A lone arginine, flanked by leucine and isoleucine side chains on one helix, is the most distinctive residue of this site on a pentatricopeptide repeat-containing protein from Poales. The binder is a 75-residue minibinder. All structures and binding effects here are computational predictions, with no experimental measurements behind them.

Target sequence, possibly a single domain: MLRFGTQLHARISKNGLYASNTFVCNSFISLYANCGLTDESEQVFHEMPKRDVISWNSVIQGLGQNGCSRKALEIAETALDSNVCNENTFIAILTSCSHAGLVVEGLNYFNLMSQKYGIEPKLDHYICAIDMLGRAGRLQQAYDLLRRMPFAADSVAWSTLLNACLIHKNITEGRSAAREL

Starting binder: SMTLEEAKNEYYRIVAILVNWMIQLMNMEPAGGEAAKKSPAYKALERKINKLVGRYYDIDELYVRLKAEDEAANA

The binder faces the target with helices 1 and 3. Every replacement is in the binder, and each variant is made from and compared with the current lead, initially the starting design.

## Variant 1

Problem: What does V53K, in helix 3, do to predicted binding?

Solution: Predicted binding is stronger, and this variant becomes the current lead. Both valine and lysine touch target F4, so the contacts leave the gain unexplained. Lysine's long stem may lie along the ring while its charged tip stays in water.

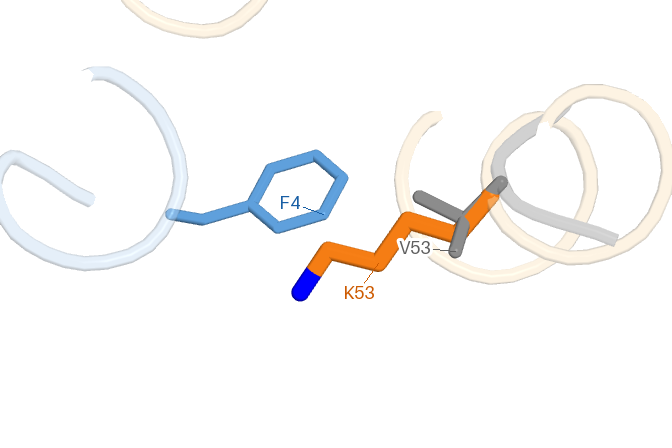
V53K beside target F4, with the old side chain gray, the new one orange and target residues blue. Only one of the repeated predictions is pictured each time, with dashes for its possible hydrogen bonds; the text counts only contacts that most of the models share.

## Variant 2

Problem: How does M26Q, in helix 1, fare?

Solution: The modelled interaction gets weaker. Methionine rests against target M1 and C35, whereas glutamine gives up both for a hydrogen bond to target N34. Binder M22 also reaches target G5, but here the new contacts apparently do not repay the lost nonpolar ones.

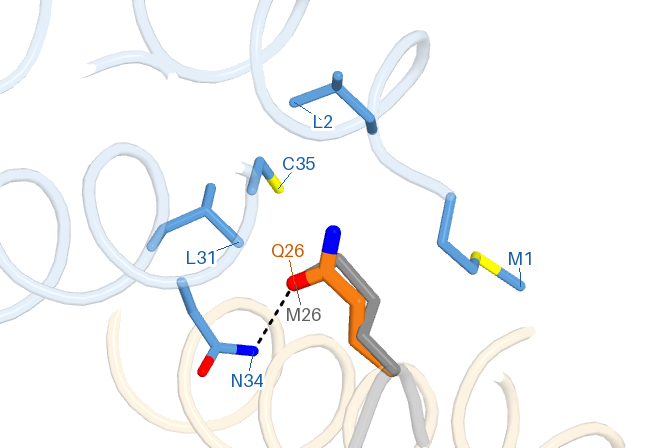
M26Q with target M1, N34 and C35.

## Variant 3

Problem: What follows from K8F in helix 1?

Solution: Predicted affinity is lower. Phenylalanine meets target L17, just as lysine does. Binder V15 gains target L8, but binder L25 and M26 both lose target M1, suggesting that the ring shifts the helix at a cost to its far end.

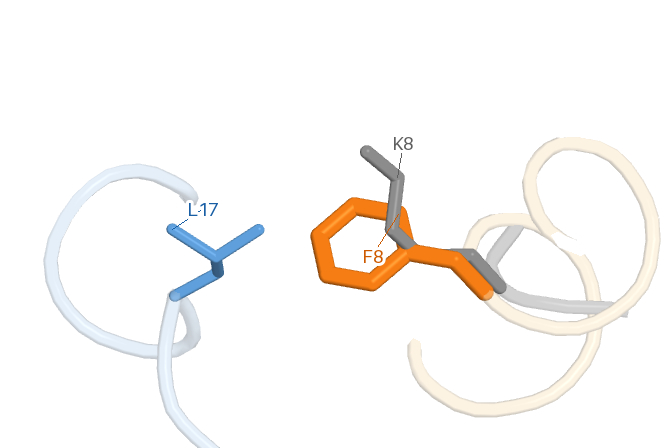
K8F beside target L17.

## Variant 4

Problem: How does V19Y, midway along helix 1, affect the design?

Solution: Predicted binding is greatly reduced. Valine nestles among target S27, F28 and L31, but with tyrosine the binder cannot be placed reliably. The ring is probably too large for this space.

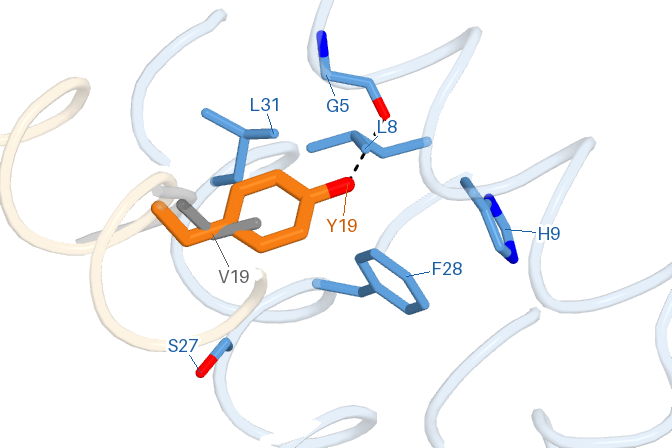
V19Y with target S27, F28 and L31.

## Variant 5

Problem: How does K53I compare with the current lead?

Solution: It is expected to be a weaker binder. Isoleucine still touches target F4, but binder L18 no longer does. Like the original valine, isoleucine branches close to the backbone, and it may fit around this ring less easily than flexible lysine.

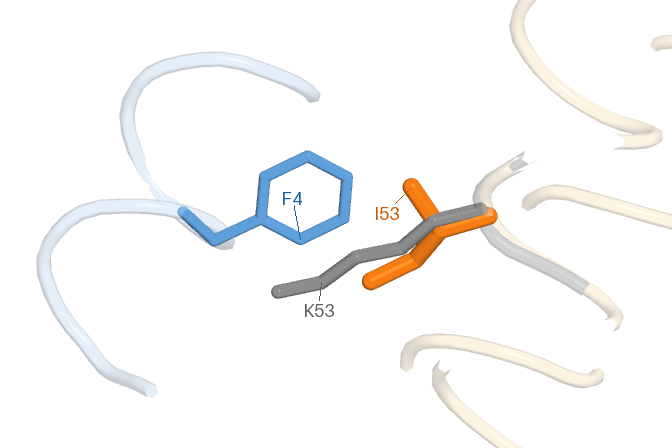
K53I beside target F4.

## Variant 6

Problem: What is the effect of M22Y in helix 1?

Solution: Predicted binding is weaker. In the current lead, methionine reaches target M1, F4 and L31, while tyrosine keeps only the first two. A rigid ring probably follows this nonpolar surface less well than a flexible chain.

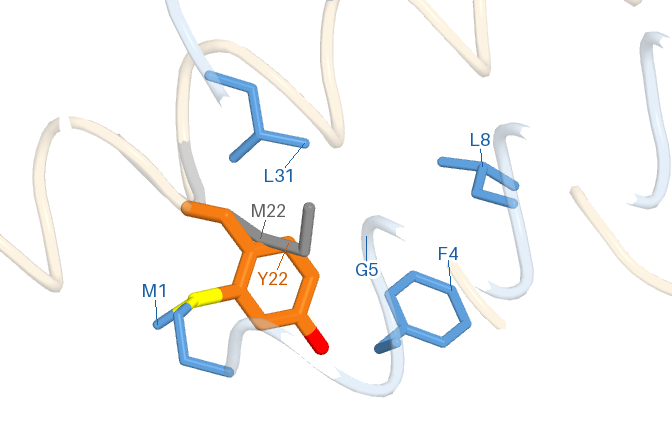
M22Y with target M1, F4 and L31.

## Variant 7

Problem: What happens with Y56E in helix 3?

Solution: Predicted binding is reduced. Glutamate retains tyrosine's contact with target L8 and forms a salt bridge to target R11, but binder D60 loses its own bridge to that arginine. Binder Y11 also loses its hydrogen bond to target N15, although binder V15 gains target L8. The replacement seems merely to relocate a charge pair while sacrificing a ring.

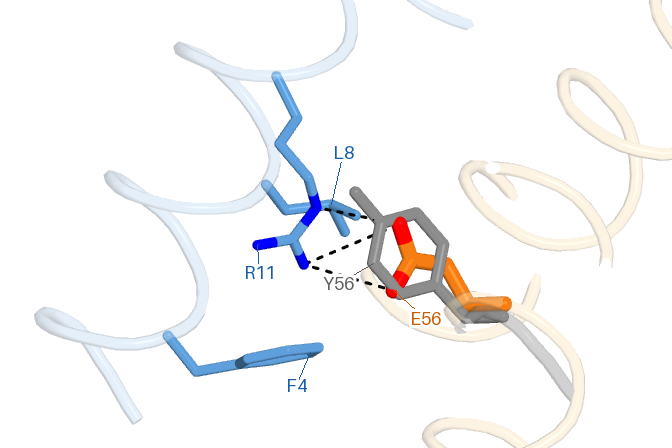
Y56E with target F4, L8 and R11.

## Variant 8

Problem: How does the helix 1 pair Y12F/M22Y fare?

Solution: The modelled interaction gets much weaker, and no dependable placement emerges. In the current lead, binder Y12 touches target I12, L17, N21 and V24, and hydrogen bonds to target S20 and the L17 backbone. M22Y alone does less harm, so removing the Y12 hydroxyl probably adds to the damage, though Y12F is not tested separately.

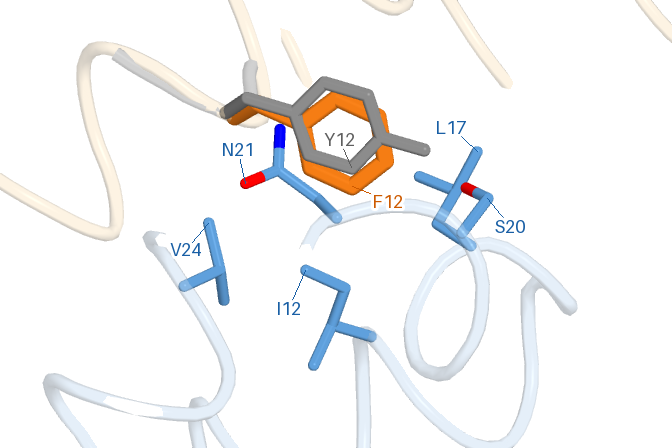
Y12F with target I12, L17, S20, N21 and V24.

## Variant 9

Problem: What does A16V/Y56W, spanning helices 1 and 3, do?

Solution: Predicted affinity is higher, and both replacements enter the current lead. Valine adds target V24 to alanine's contact with target F23. Tryptophan spreads across target F4, L8 and R11, where tyrosine meets only L8. Each plausibly buries more surface, but neither can be credited alone.

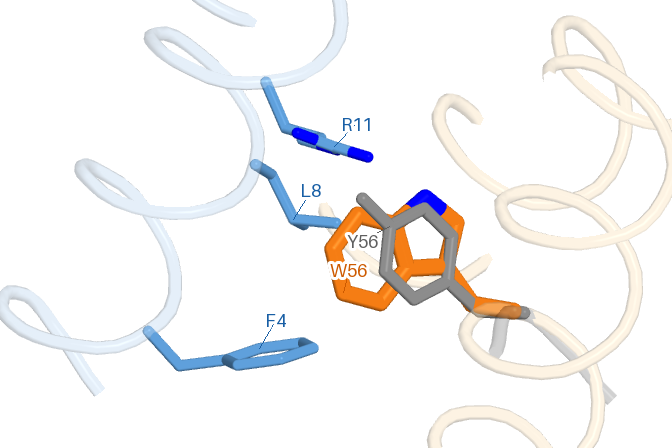
Y56W with target F4, L8 and R11.

## Variant 10

Problem: What comes of Y63F in helix 3?

Solution: Predicted binding is essentially unchanged, so the current lead keeps tyrosine. Either ring lies against target N15 and L17, suggesting that the hydroxyl contributes little.

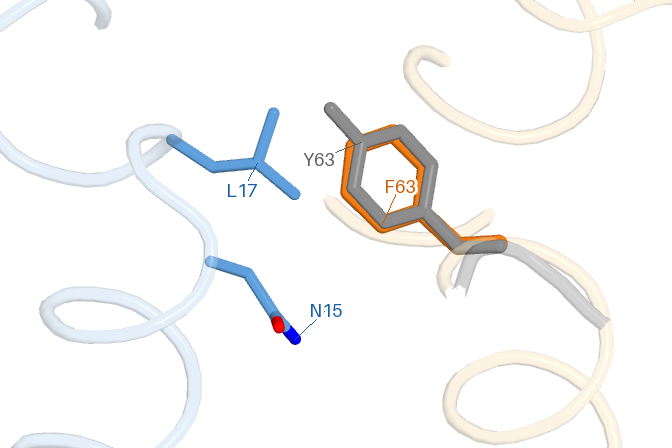
Y63F with target N15 and L17.

## Variant 11

Problem: How does Y63K fare at the same position?

Solution: Predicted binding is far weaker. Lysine loses target L17 and only grazes target N15. Although binder V15 gains target L8, binder Y12, L18 and I23 lose their links to target S20, L8 and N34, respectively. Since phenylalanine is tolerated, the ring seems to be what steadies this end of the interface.

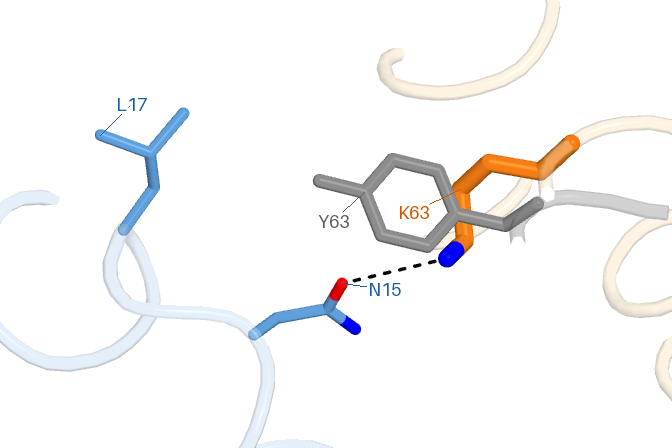
Y63K with target N15 and L17.

## Variant 12

Problem: What is the effect of L18K in helix 1?

Solution: Predicted affinity is much lower. Leucine sits against target F4 and L8, while lysine just brushes L8. Binder K53 and W56 also lose F4, and binder Y12 loses target I12, despite new contacts from binder V15 and M26. A charge probably disrupts this nonpolar cluster.

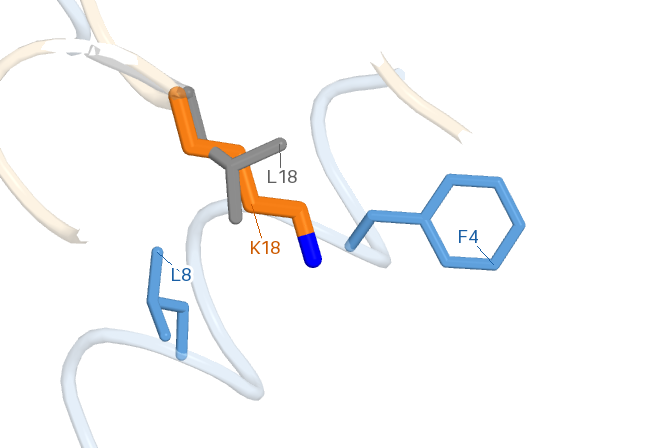
L18K with target F4 and L8.

## Variant 13

Problem: What does V19E do to the modelled interaction?

Solution: The modelled interaction gets weaker. Glutamate keeps valine's contacts with target S27 and F28 but drops L31, and binder V16 loses target V24. Burying a carboxylate without a positive partner is the likely cost.

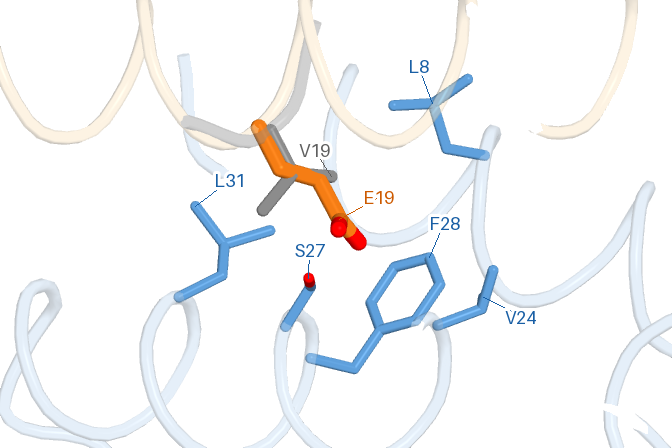
V19E with target V24, S27, F28 and L31.

## Variant 14

Problem: How does V19I compare with the current lead?

Solution: Predicted binding is improved, and this variant becomes the current lead. Isoleucine touches the same target residues as valine, S27, F28 and L31, while binder V16 loses target F23. No new partner explains the gain, but one extra carbon may fill the space more snugly.

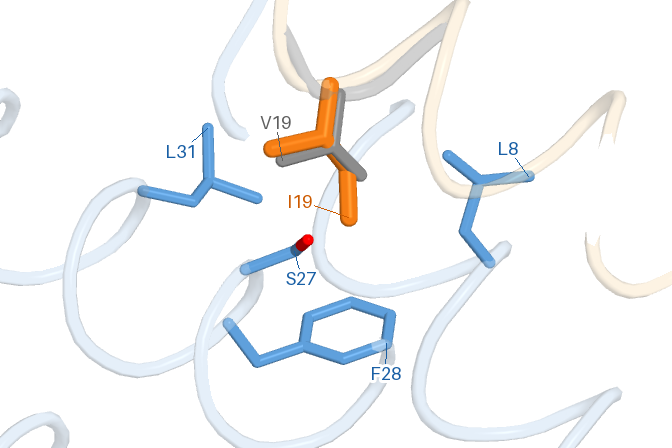
V19I with target S27, F28 and L31.

## Variant 15

Problem: What follows from I17T/M26Q in helix 1?

Solution: Predicted binding is about the same, and neither replacement is kept. Position 17 has no lasting target contact with either side chain. Glutamine loses target C35 and hydrogen bonds to the target N34 backbone, while binder I23 loses target L31. Unlike in variant 2, glutamine holds on to target M1. That may soften its cost, but I17T and the different lead cloud the comparison.

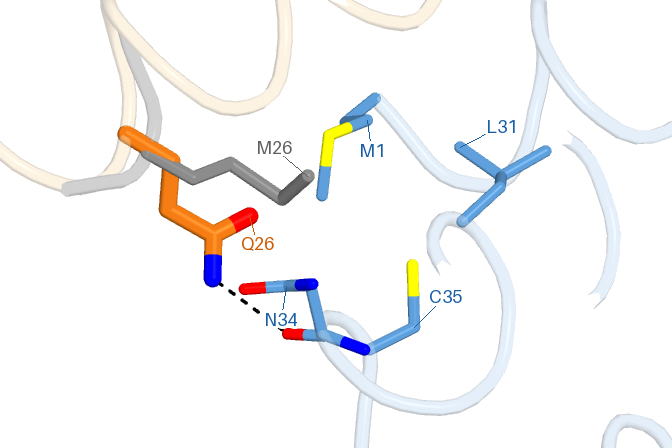
M26Q with target M1, L31, N34 and C35.

## Variant 16

Problem: What happens with I19Y?

Solution: This variant is expected to be a much weaker binder. Isoleucine's seat among target S27, F28 and L31 gives way to an uncertain placement. Together with V19Y, this suggests a space that admits an extra carbon but not a tyrosine ring.

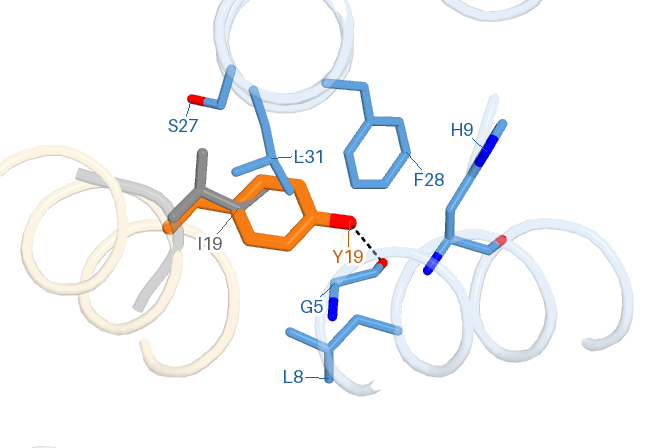
I19Y with target S27, F28 and L31.

## Variant 17

Problem: How does M22N/V64F, spanning helices 1 and 3, fare?

Solution: Predicted binding is sharply reduced. Asparagine loses target M1 and scarcely reaches target F4. Phenylalanine leans on target R11 and N15, which valine only skims, and binder D60 and K67 gain contacts with those two residues, respectively. However, binder L18, W56 and Y57 lose target L8, Q7 and F4, respectively. A short polar side chain may undermine the nonpolar cluster, but the two effects cannot be separated.

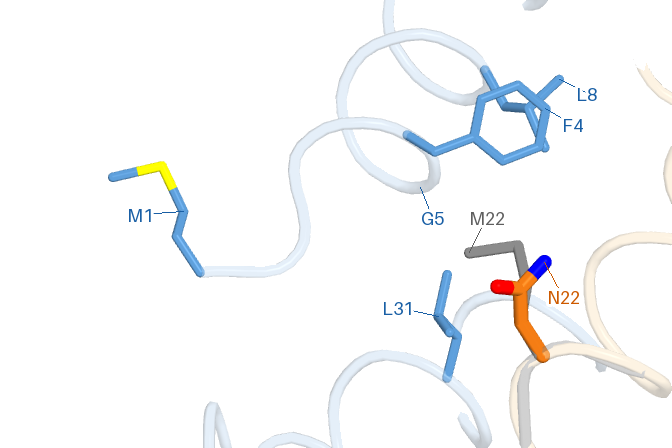
M22N with target M1, F4 and L8.

## Variant 18

Problem: What does M22I do to predicted affinity?

Solution: Predicted affinity is lower, so methionine stays. Isoleucine still touches target M1 and F4, and binder I49 and D60 gain contacts with target M1 and R11. Yet binder I19 loses target L31, and binder Y57 loses target F4 and its hydrogen bond to target Q7. As with tyrosine, shape seems to matter beyond hydrophobicity.

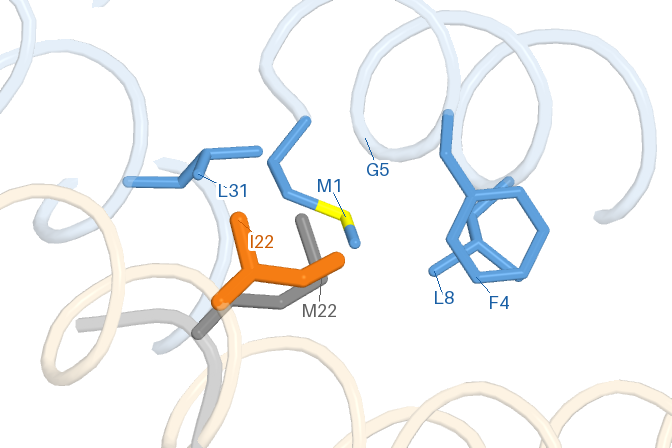
M22I with target M1, F4 and L31.

## The resulting design

The best design is variant 14, carrying A16V/V19I/V53K/Y56W. Its predicted binding is much stronger than that of the starting design, and its interface is modelled with confidence.

Final binder: SMTLEEAKNEYYRIVVILINWMIQLMNMEPAGGEAAKKSPAYKALERKINKLKGRWYDIDELYVRLKAEDEAANA

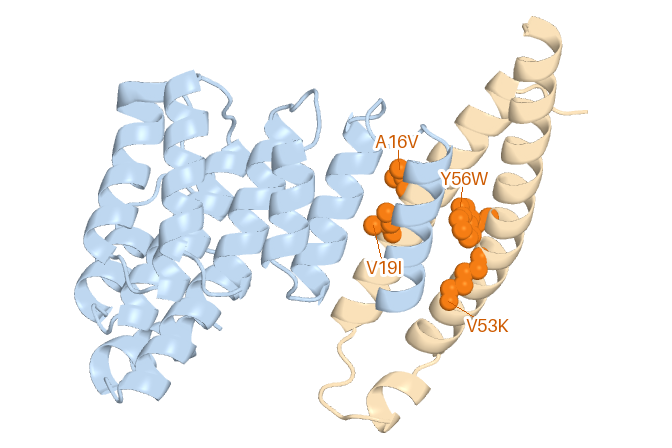
The whole final complex, with the target pale blue, the binder pale orange and side chains that differ from the start as orange spheres.

## What this target wants

The predictions favor a closely fitted nonpolar core on binder helix 1: leucine at 18 against target F4 and L8, isoleucine at 19 against target S27, F28 and L31, and flexible methionine at 22 against target M1 and F4. Methionine also suits 26, beside target M1 and C35, though the evidence there is mixed.

On helix 3, they favor lysine at 53 beside target F4 and an aromatic ring at 63 over target N15 and L17. Tryptophan at 56, covering target F4, Q7, L8 and R11, is favored together with valine at 16 near target V24. Polar contacts come from binder Y11 and D60 to target N15, D60 to target R11, Y57 to target Q7, and Y12 to target S20 and the L17 backbone.

The predictions disfavor lysine at 18 or 63, glutamate at 19 or 56, tyrosine at 19 or 22, isoleucine at 22 or 53, and phenylalanine at 8. Overall, they favor side chains that fill the available space while leaving neighboring contacts intact.